# Side chain choices in a minibinder against a TTHB210-like protein

The target is a TTHB210-like domain-containing protein from Hyphomicrobiales, possibly just one domain of it: MNRQLAAASLLVILTASVVEAQTSPAPSGPPPRGFKRVSDLVKIPRFLPGLGALYVRPETLPVGPFLAYDRRGRRVSTIYMIPVEDIGNRKKFDLAGFAGRNDHVSIYFNEGHPGVEMPHYHVVIWHVNKAGEARVAK

The starting design is a 66-residue minibinder: SSFSFRTAFFMYFYLAPKNLTLEMLEQFFEEFLKENPDLSPEELKEYEEIFKEMVEEFEKRQKRKQ

Here is the predicted structure of the unmutated complex.
Amino acid sequence: MNRQLAAASLLVILTASVVEAQTSPAPSGPPPRGFKRVSDLVKIPRFLPGLGALYVRPETLPVGPFLAYDRRGRRVSTIYMIPVEDIGNRKKFDLAGFAGRNDHVSIYFNEGHPGVEMPHYHVVIWHVNKAGEARVAK
Amino acid sequence: SSFSFRTAFFMYFYLAPKNLTLEMLEQFFEEFLKENPDLSPEELKEYEEIFKEMVEEFEKRQKRKQ
């Protein structure tokens, strides 16, 4: 009845919006078609502290993208692995973003590891804010 | 087998999140053990020795950054 006391309706809307918007910045659900769990391709745990549960389309190696999920199945980041040699050769990259939220990017050097054995940079597109990185810390 | 654990730990160690910490290495070991619940006492001890080696390598790398 009273429009200024639509505060109860506003509180309901704000509460629902806050809960859903704040708790779901990245889509939930299975990885897109063609992505395989990295732990099914190599013998590593299904969850990697600091990274999450990783999925990749094998034909896109070494670059990716690798999709990272938290323990609740929410996507937290998208990771590309860019060889140092390609940067030195001034190669251009057009890397796909994520249709959902893209909050910030971390870029750091890696000397190489199984699957991407040449020196490269991780380019990590985070779909959560900096505090949300903790969702894959443990 | 110890070869499988060594390979898995090597991959994780060098795949490394932006700021690898000792707590993350410890959690990785716990995750690996959880997925391999039927280890004999001898296998577990062997894996613990491999983990110790990798922690020592982590600590060496931390010193080089200083």

Much of the site is a target loop carrying I44, P45, R46, L48, P49 and G50, which leads into a strand at L51. The binder's first two helices lie against this mostly nonpolar stretch. Helix 1 also reaches target H113 and P114, while the binder loop between the helices meets target S106, Y108 and E133.

Every structure and binding outcome described here is computed rather than measured. Each design makes one substitution in the template, meaning the best design so far.

## The binder's loop and the helices beside it

K18->N changes a binder loop lysine that hydrogen bonds to target S106, forms a salt bridge with E133, and meets Y108 through both packing and a backbone hydrogen bond. The design ranks worse than the starting template. No reliable pose emerges, but asparagine is shorter and uncharged, so it probably cannot serve the same set of partners.

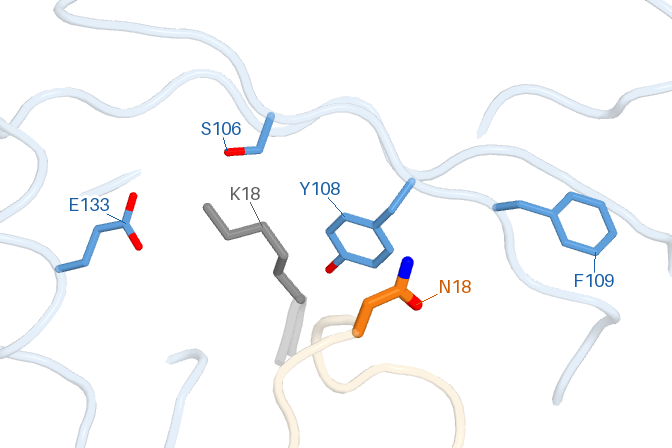
K18->N is shown with the old side chain in gray, the new one in orange, and target S106, Y108, F109 and E133 in blue. Only one of the repeated predictions is pictured each time, with dashes for its possible hydrogen bonds; the text goes by what most predictions agree on, which may be fewer bonds.

In the same loop, A16->L enlarges an alanine that only grazes target Y108 and H122. The substitution is predicted to weaken binding. The binder's placement becomes uncertain, so it is only an inference that there is too little room for leucine.

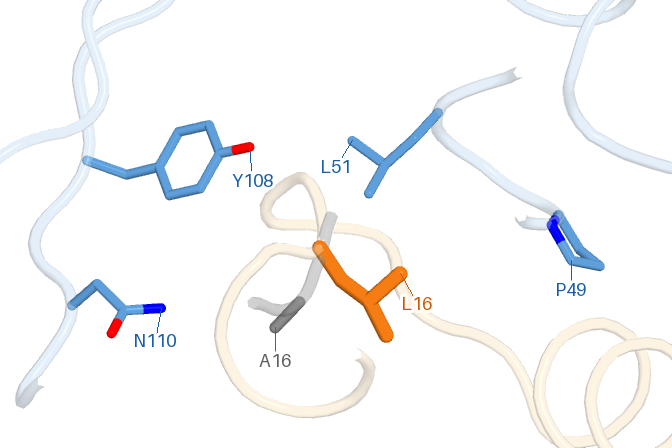
A16->L is shown with target P49, L51, Y108 and N110.

A16->I gives that alanine, at the fringe of target Y108 and H122, a side chain that branches closer to the backbone. This design also ranks worse and has no dependable pose. Both results suggest that the loop needs a small residue here, either to fit against the target or to keep its own shape.

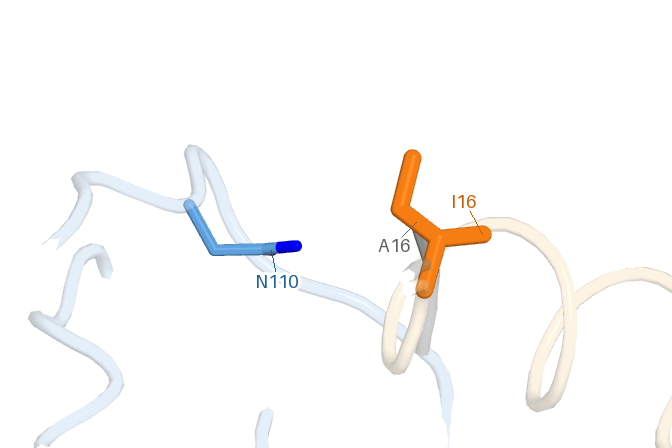
A16->I appears beside target N110.

On helix 2, F28->Y adds a hydroxyl to a ring that rests against target P45, L48 and P49. The design is predicted to bind worse. Its contacts cannot be read with confidence, though a hydroxyl buried among these nonpolar side chains would plausibly give up water without finding a new hydrogen bond partner.

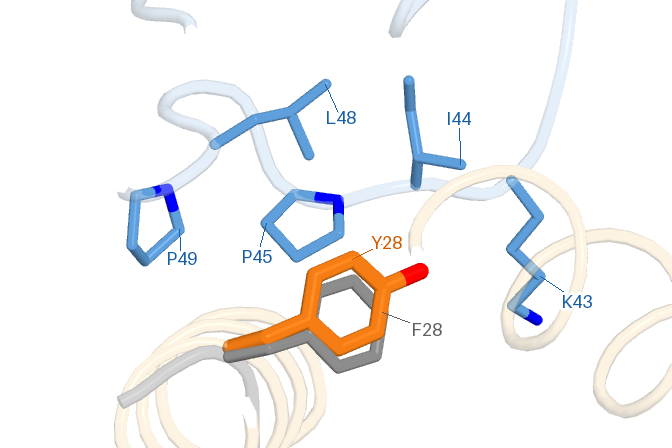
F28->Y is drawn with target K43, I44, P45, L48 and P49.

L15->N puts a polar amide at the end of helix 1, where leucine lies against target L51. It ranks far worse, and the complex no longer settles into a trustworthy arrangement. The two side chains are broadly similar in shape, which points to lost hydrophobic character as the likely cause.

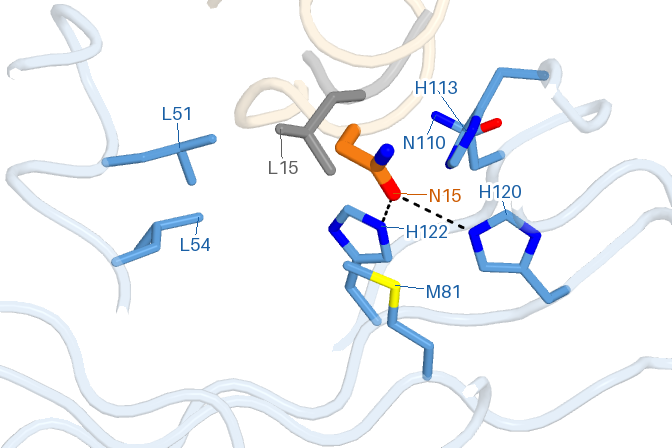
L15->N is shown among target L51, L54, M81, N110, H113, H120 and H122.

One turn back along helix 1, M11->F replaces a methionine that contacts target I44. This design is predicted to bind far better and becomes the template. Phenylalanine keeps the I44 contact and adds target V42 and P114. A broad, rigid ring probably fills the space between these two target loops better than a thin, flexible chain does.

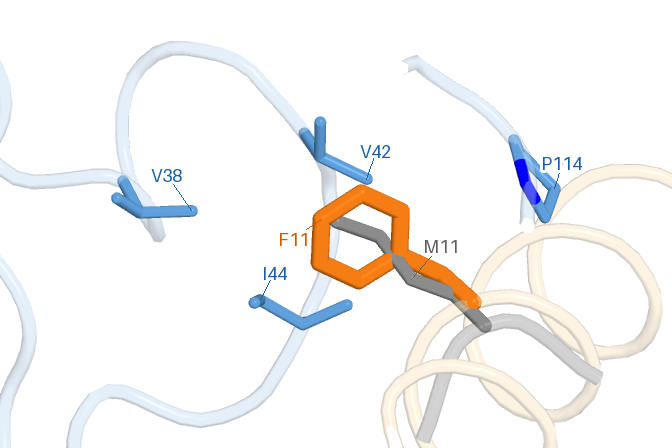
M11->F is shown with target V38, V42, I44 and P114.

## Around the rim of the interface

E35->F changes a helix 2 glutamate that lies against target P45 and R46 and hydrogen bonds to the R46 backbone. Against the template carrying F11, it ranks worse. The ring touches target K43, I44 and P45, but both interactions with R46 are gone. The new packing apparently does not make up for the lost polar group.

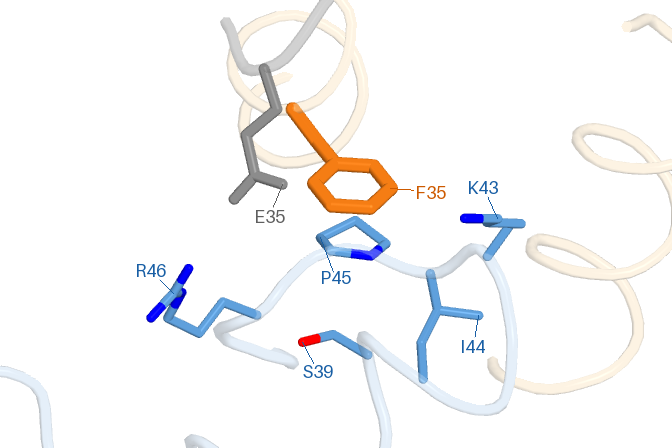
E35->F is drawn with target S39, K43, I44, P45 and R46.

R64->L sits near the end of binder helix 3, where the arginine has no consistent contact with the target. Predicted binding is about unchanged, and the template keeps R64. Leucine finds no stable partner either, as might be expected for a position outside the interface.

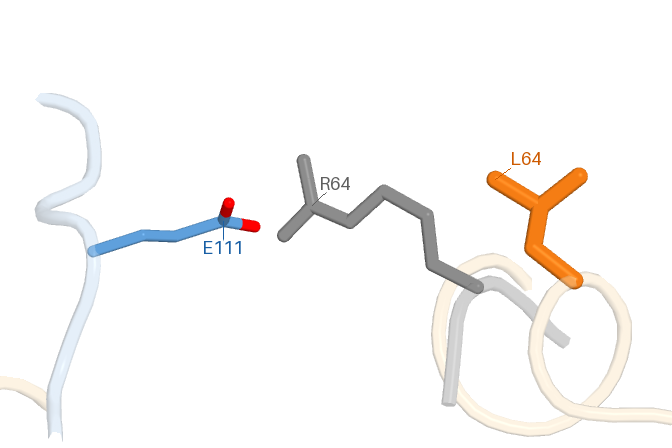
R64->L appears with target E111.

Near the binder's other end, S4->A removes the hydroxyl from a serine that just brushes target K43. The design ranks about the same and is not carried forward. Alanine makes no lasting contact, so the serine's light touch probably contributes little.

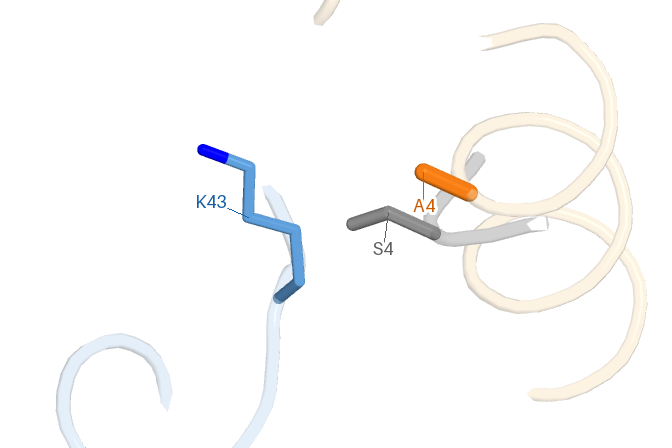
S4->A is shown near target K43.

F10->Q replaces a helix 1 phenylalanine that lies against target P114 in the starting design but only skims it in the current template. The substitution is predicted to strengthen binding, and the template now carries F10->Q/M11->F. Glutamine has no persistent target contact, so the contacts do not explain the gain. One possibility is that a polar, helix-friendly residue suits a largely exposed position better than an aromatic ring.

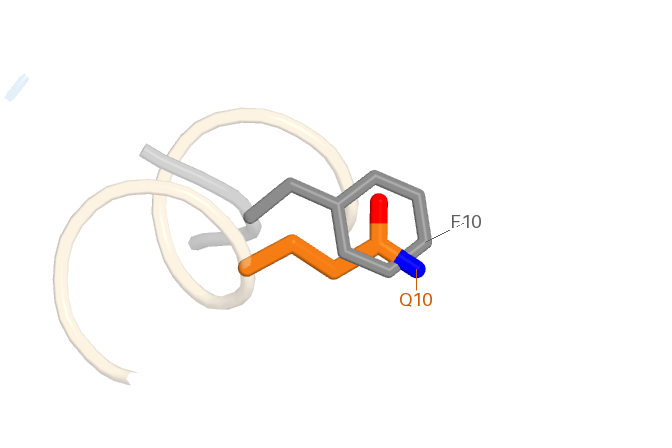
F10->Q is shown with no target residue close enough to be drawn.

E35->Q keeps the shape but removes the charge of the glutamate that meets target P45, R46 and the R46 backbone. The result ranks worse than the template. Glutamine retains the P45 contact and the backbone hydrogen bond, but no longer packs against R46. Both replacements at binder position 35 lose that packing along with the negative charge, which suggests that an acidic side chain helps beside this arginine, even though no salt bridge is modelled.

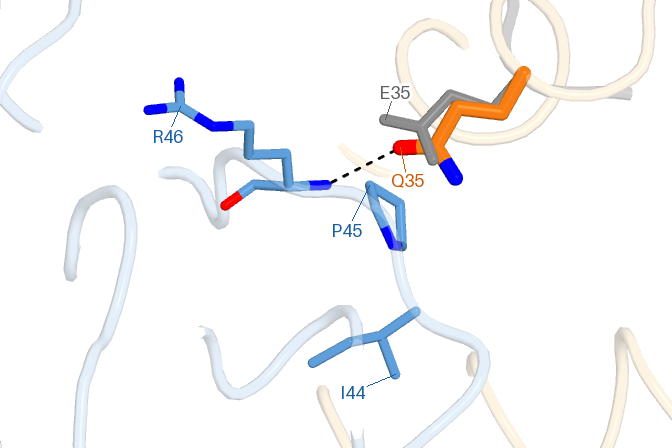
E35->Q is drawn with target I44, P45 and R46.

## The loop and the inner face of helix 2

K18->N is now made in the template carrying Q10 and F11, where the lysine still hydrogen bonds to target S106, lies along Y108 and pairs with E133. Here the design is predicted to bind far worse. Asparagine makes only glancing contact with Y108 and loses both polar interactions, while binder M24 loses its contact with target G50. Lysine's length and charge probably secure this side of the interface, which fits the result in both templates.

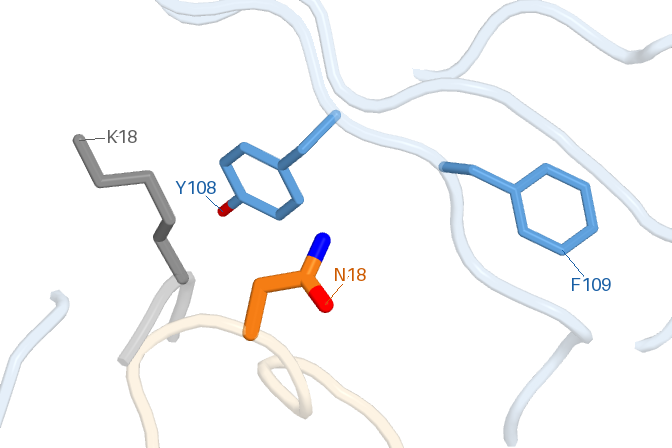
K18->N is shown with target Y108 and F109, with the old binder laid onto the new pose.

F28->V shrinks the helix 2 side chain that covers target P45, L48 and P49. This design ranks far worse. Valine touches both prolines but not L48, and a new contact between binder F32 and target I44 does not rescue it. Taken with the tyrosine result, this suggests that the position needs both reach and a fully nonpolar tip. Valine's poor helix propensity may add to the cost.

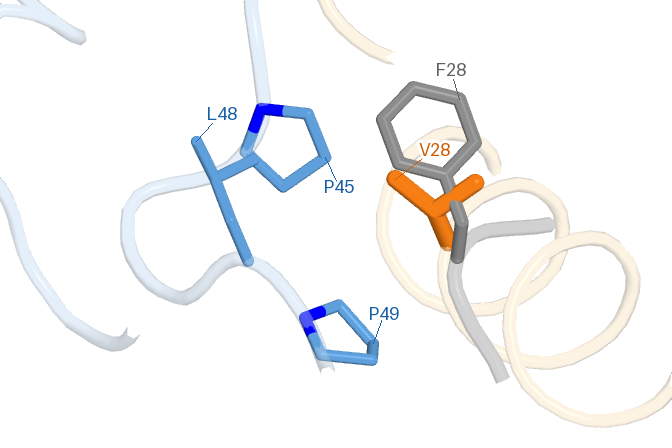
F28->V appears with target P45, L48 and P49.

A turn further along, F32->Y adds a hydroxyl to a ring that leans on target P45. The design ranks better, so Y32 joins Q10 and F11 in the template. Tyrosine keeps the P45 contact and gains no hydrogen bond to the target, leaving the improvement unexplained by contacts. Its hydroxyl may be able to reach water here, which would account for the contrast with the same substitution at binder position 28.

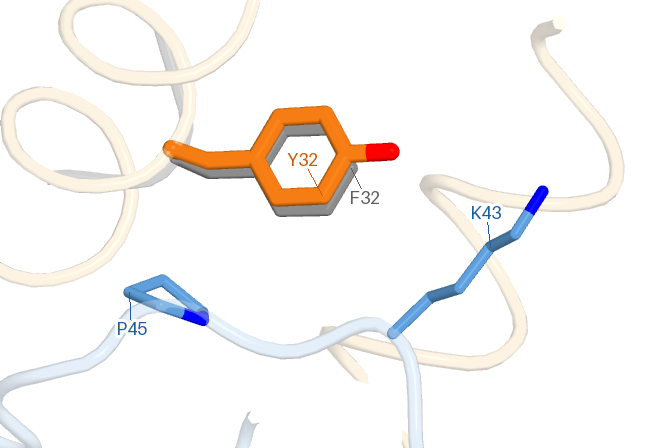
F32->Y is shown with target K43 and P45.

M24->S shortens a helix 2 methionine that, in this template, touches target P49, G50 and A137. There is little change in rank, and M24 stays. Serine hardly reaches P49, while binder E31 picks up a contact with target F47. That gain may offset the loss, or the methionine's contacts may simply be worth little.

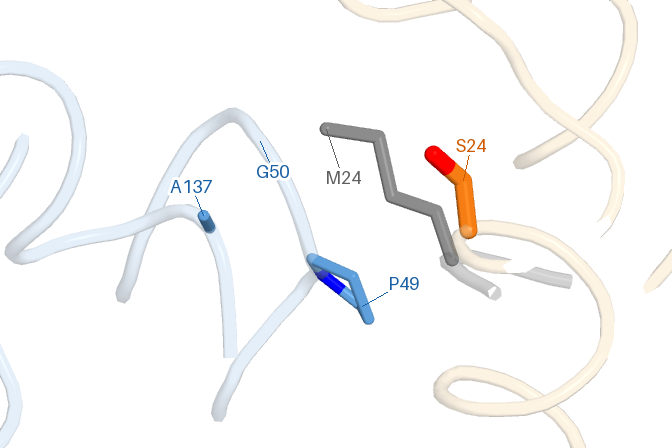
M24->S is drawn with target P49, G50 and A137.

## The tyrosines of helix 1

Y14->G removes the side chain from a binder residue whose contact in this template is a hydrogen bond from its own backbone to target N110. The substitution is predicted to weaken binding. Glycine keeps that bond, so the contacts offer no explanation. Its flexibility may destabilize the end of the helix that presents binder F11 and L15.

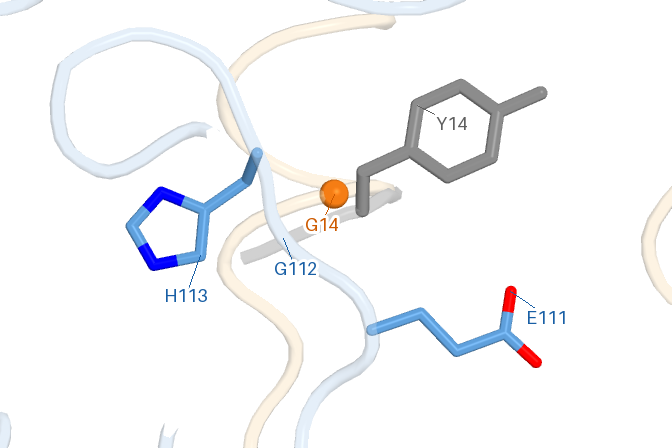
Y14->G is shown with target E111, G112 and H113.

Y12->L replaces a tyrosine that sits against target L48 and P49 and hydrogen bonds to the P49 backbone. The design ranks far worse than the template, with no pose reliable enough to interpret. Leucine is hydrophobic but has neither the flat ring nor the hydroxyl, and either loss could be responsible.

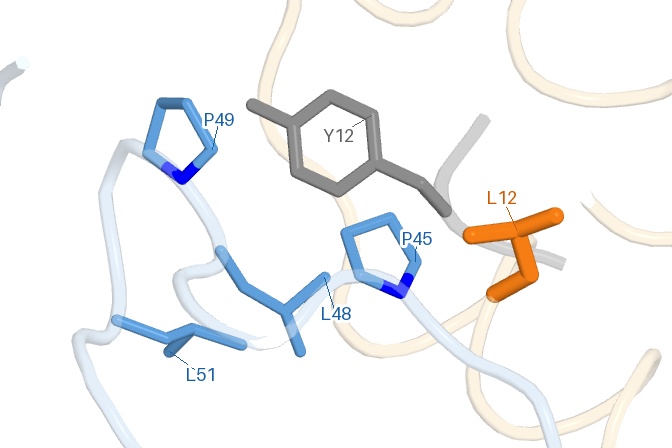
Y12->L appears with target P45, L48, P49 and L51.

## The whole interface

The best design carries F10->Q/M11->F/F32->Y: SSFSFRTAFQFYFYLAPKNLTLEMLEQFFEEYLKENPDLSPEELKEYEEIFKEMVEEFEKRQKRKQ

It ranks far better than the starting design, and its interface is predicted with confidence.

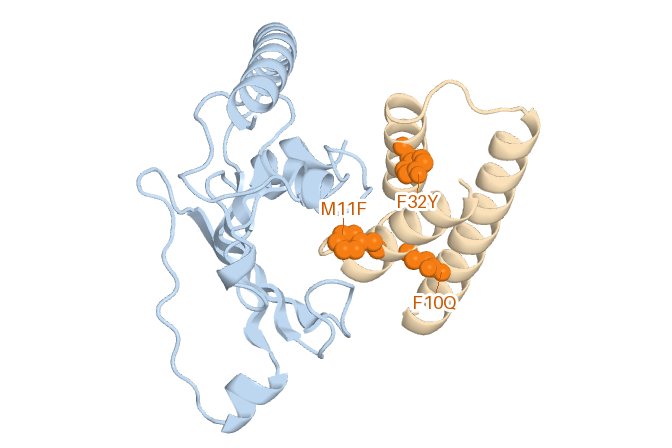
The final complex is shown with the target in pale blue, the binder in pale orange, and the side chains changed by F10->Q/M11->F/F32->Y as orange spheres.

The predictions favor a binder that covers the target's V42 to L51 stretch with large, well-fitted hydrophobic side chains. Binder F11 spans target V42, I44 and P114, and binder F28 reaches target L48 as well as P45 and P49. Binder Y12 combines ring packing with a hydrogen bond to the target backbone, while binder L15 supplies a nonpolar contact with target L51 and H113.

Around that core, they favor a long, positive side chain at binder position 18, facing target S106, Y108 and E133, and glutamate at 35, beside target R46. Glutamine at binder position 10 and tyrosine at 32 are both preferred to phenylalanine, although neither adds a contact. Positions 4, 24 and 64 each tolerate the one substitution tried.

In the binder, the predictions argue against bulky residues at 16, glycine at 14, a polar residue at 15, leucine at 12, and neutral replacements at 18 or 35. At 28 they favor keeping phenylalanine, without shrinking it or adding a hydroxyl.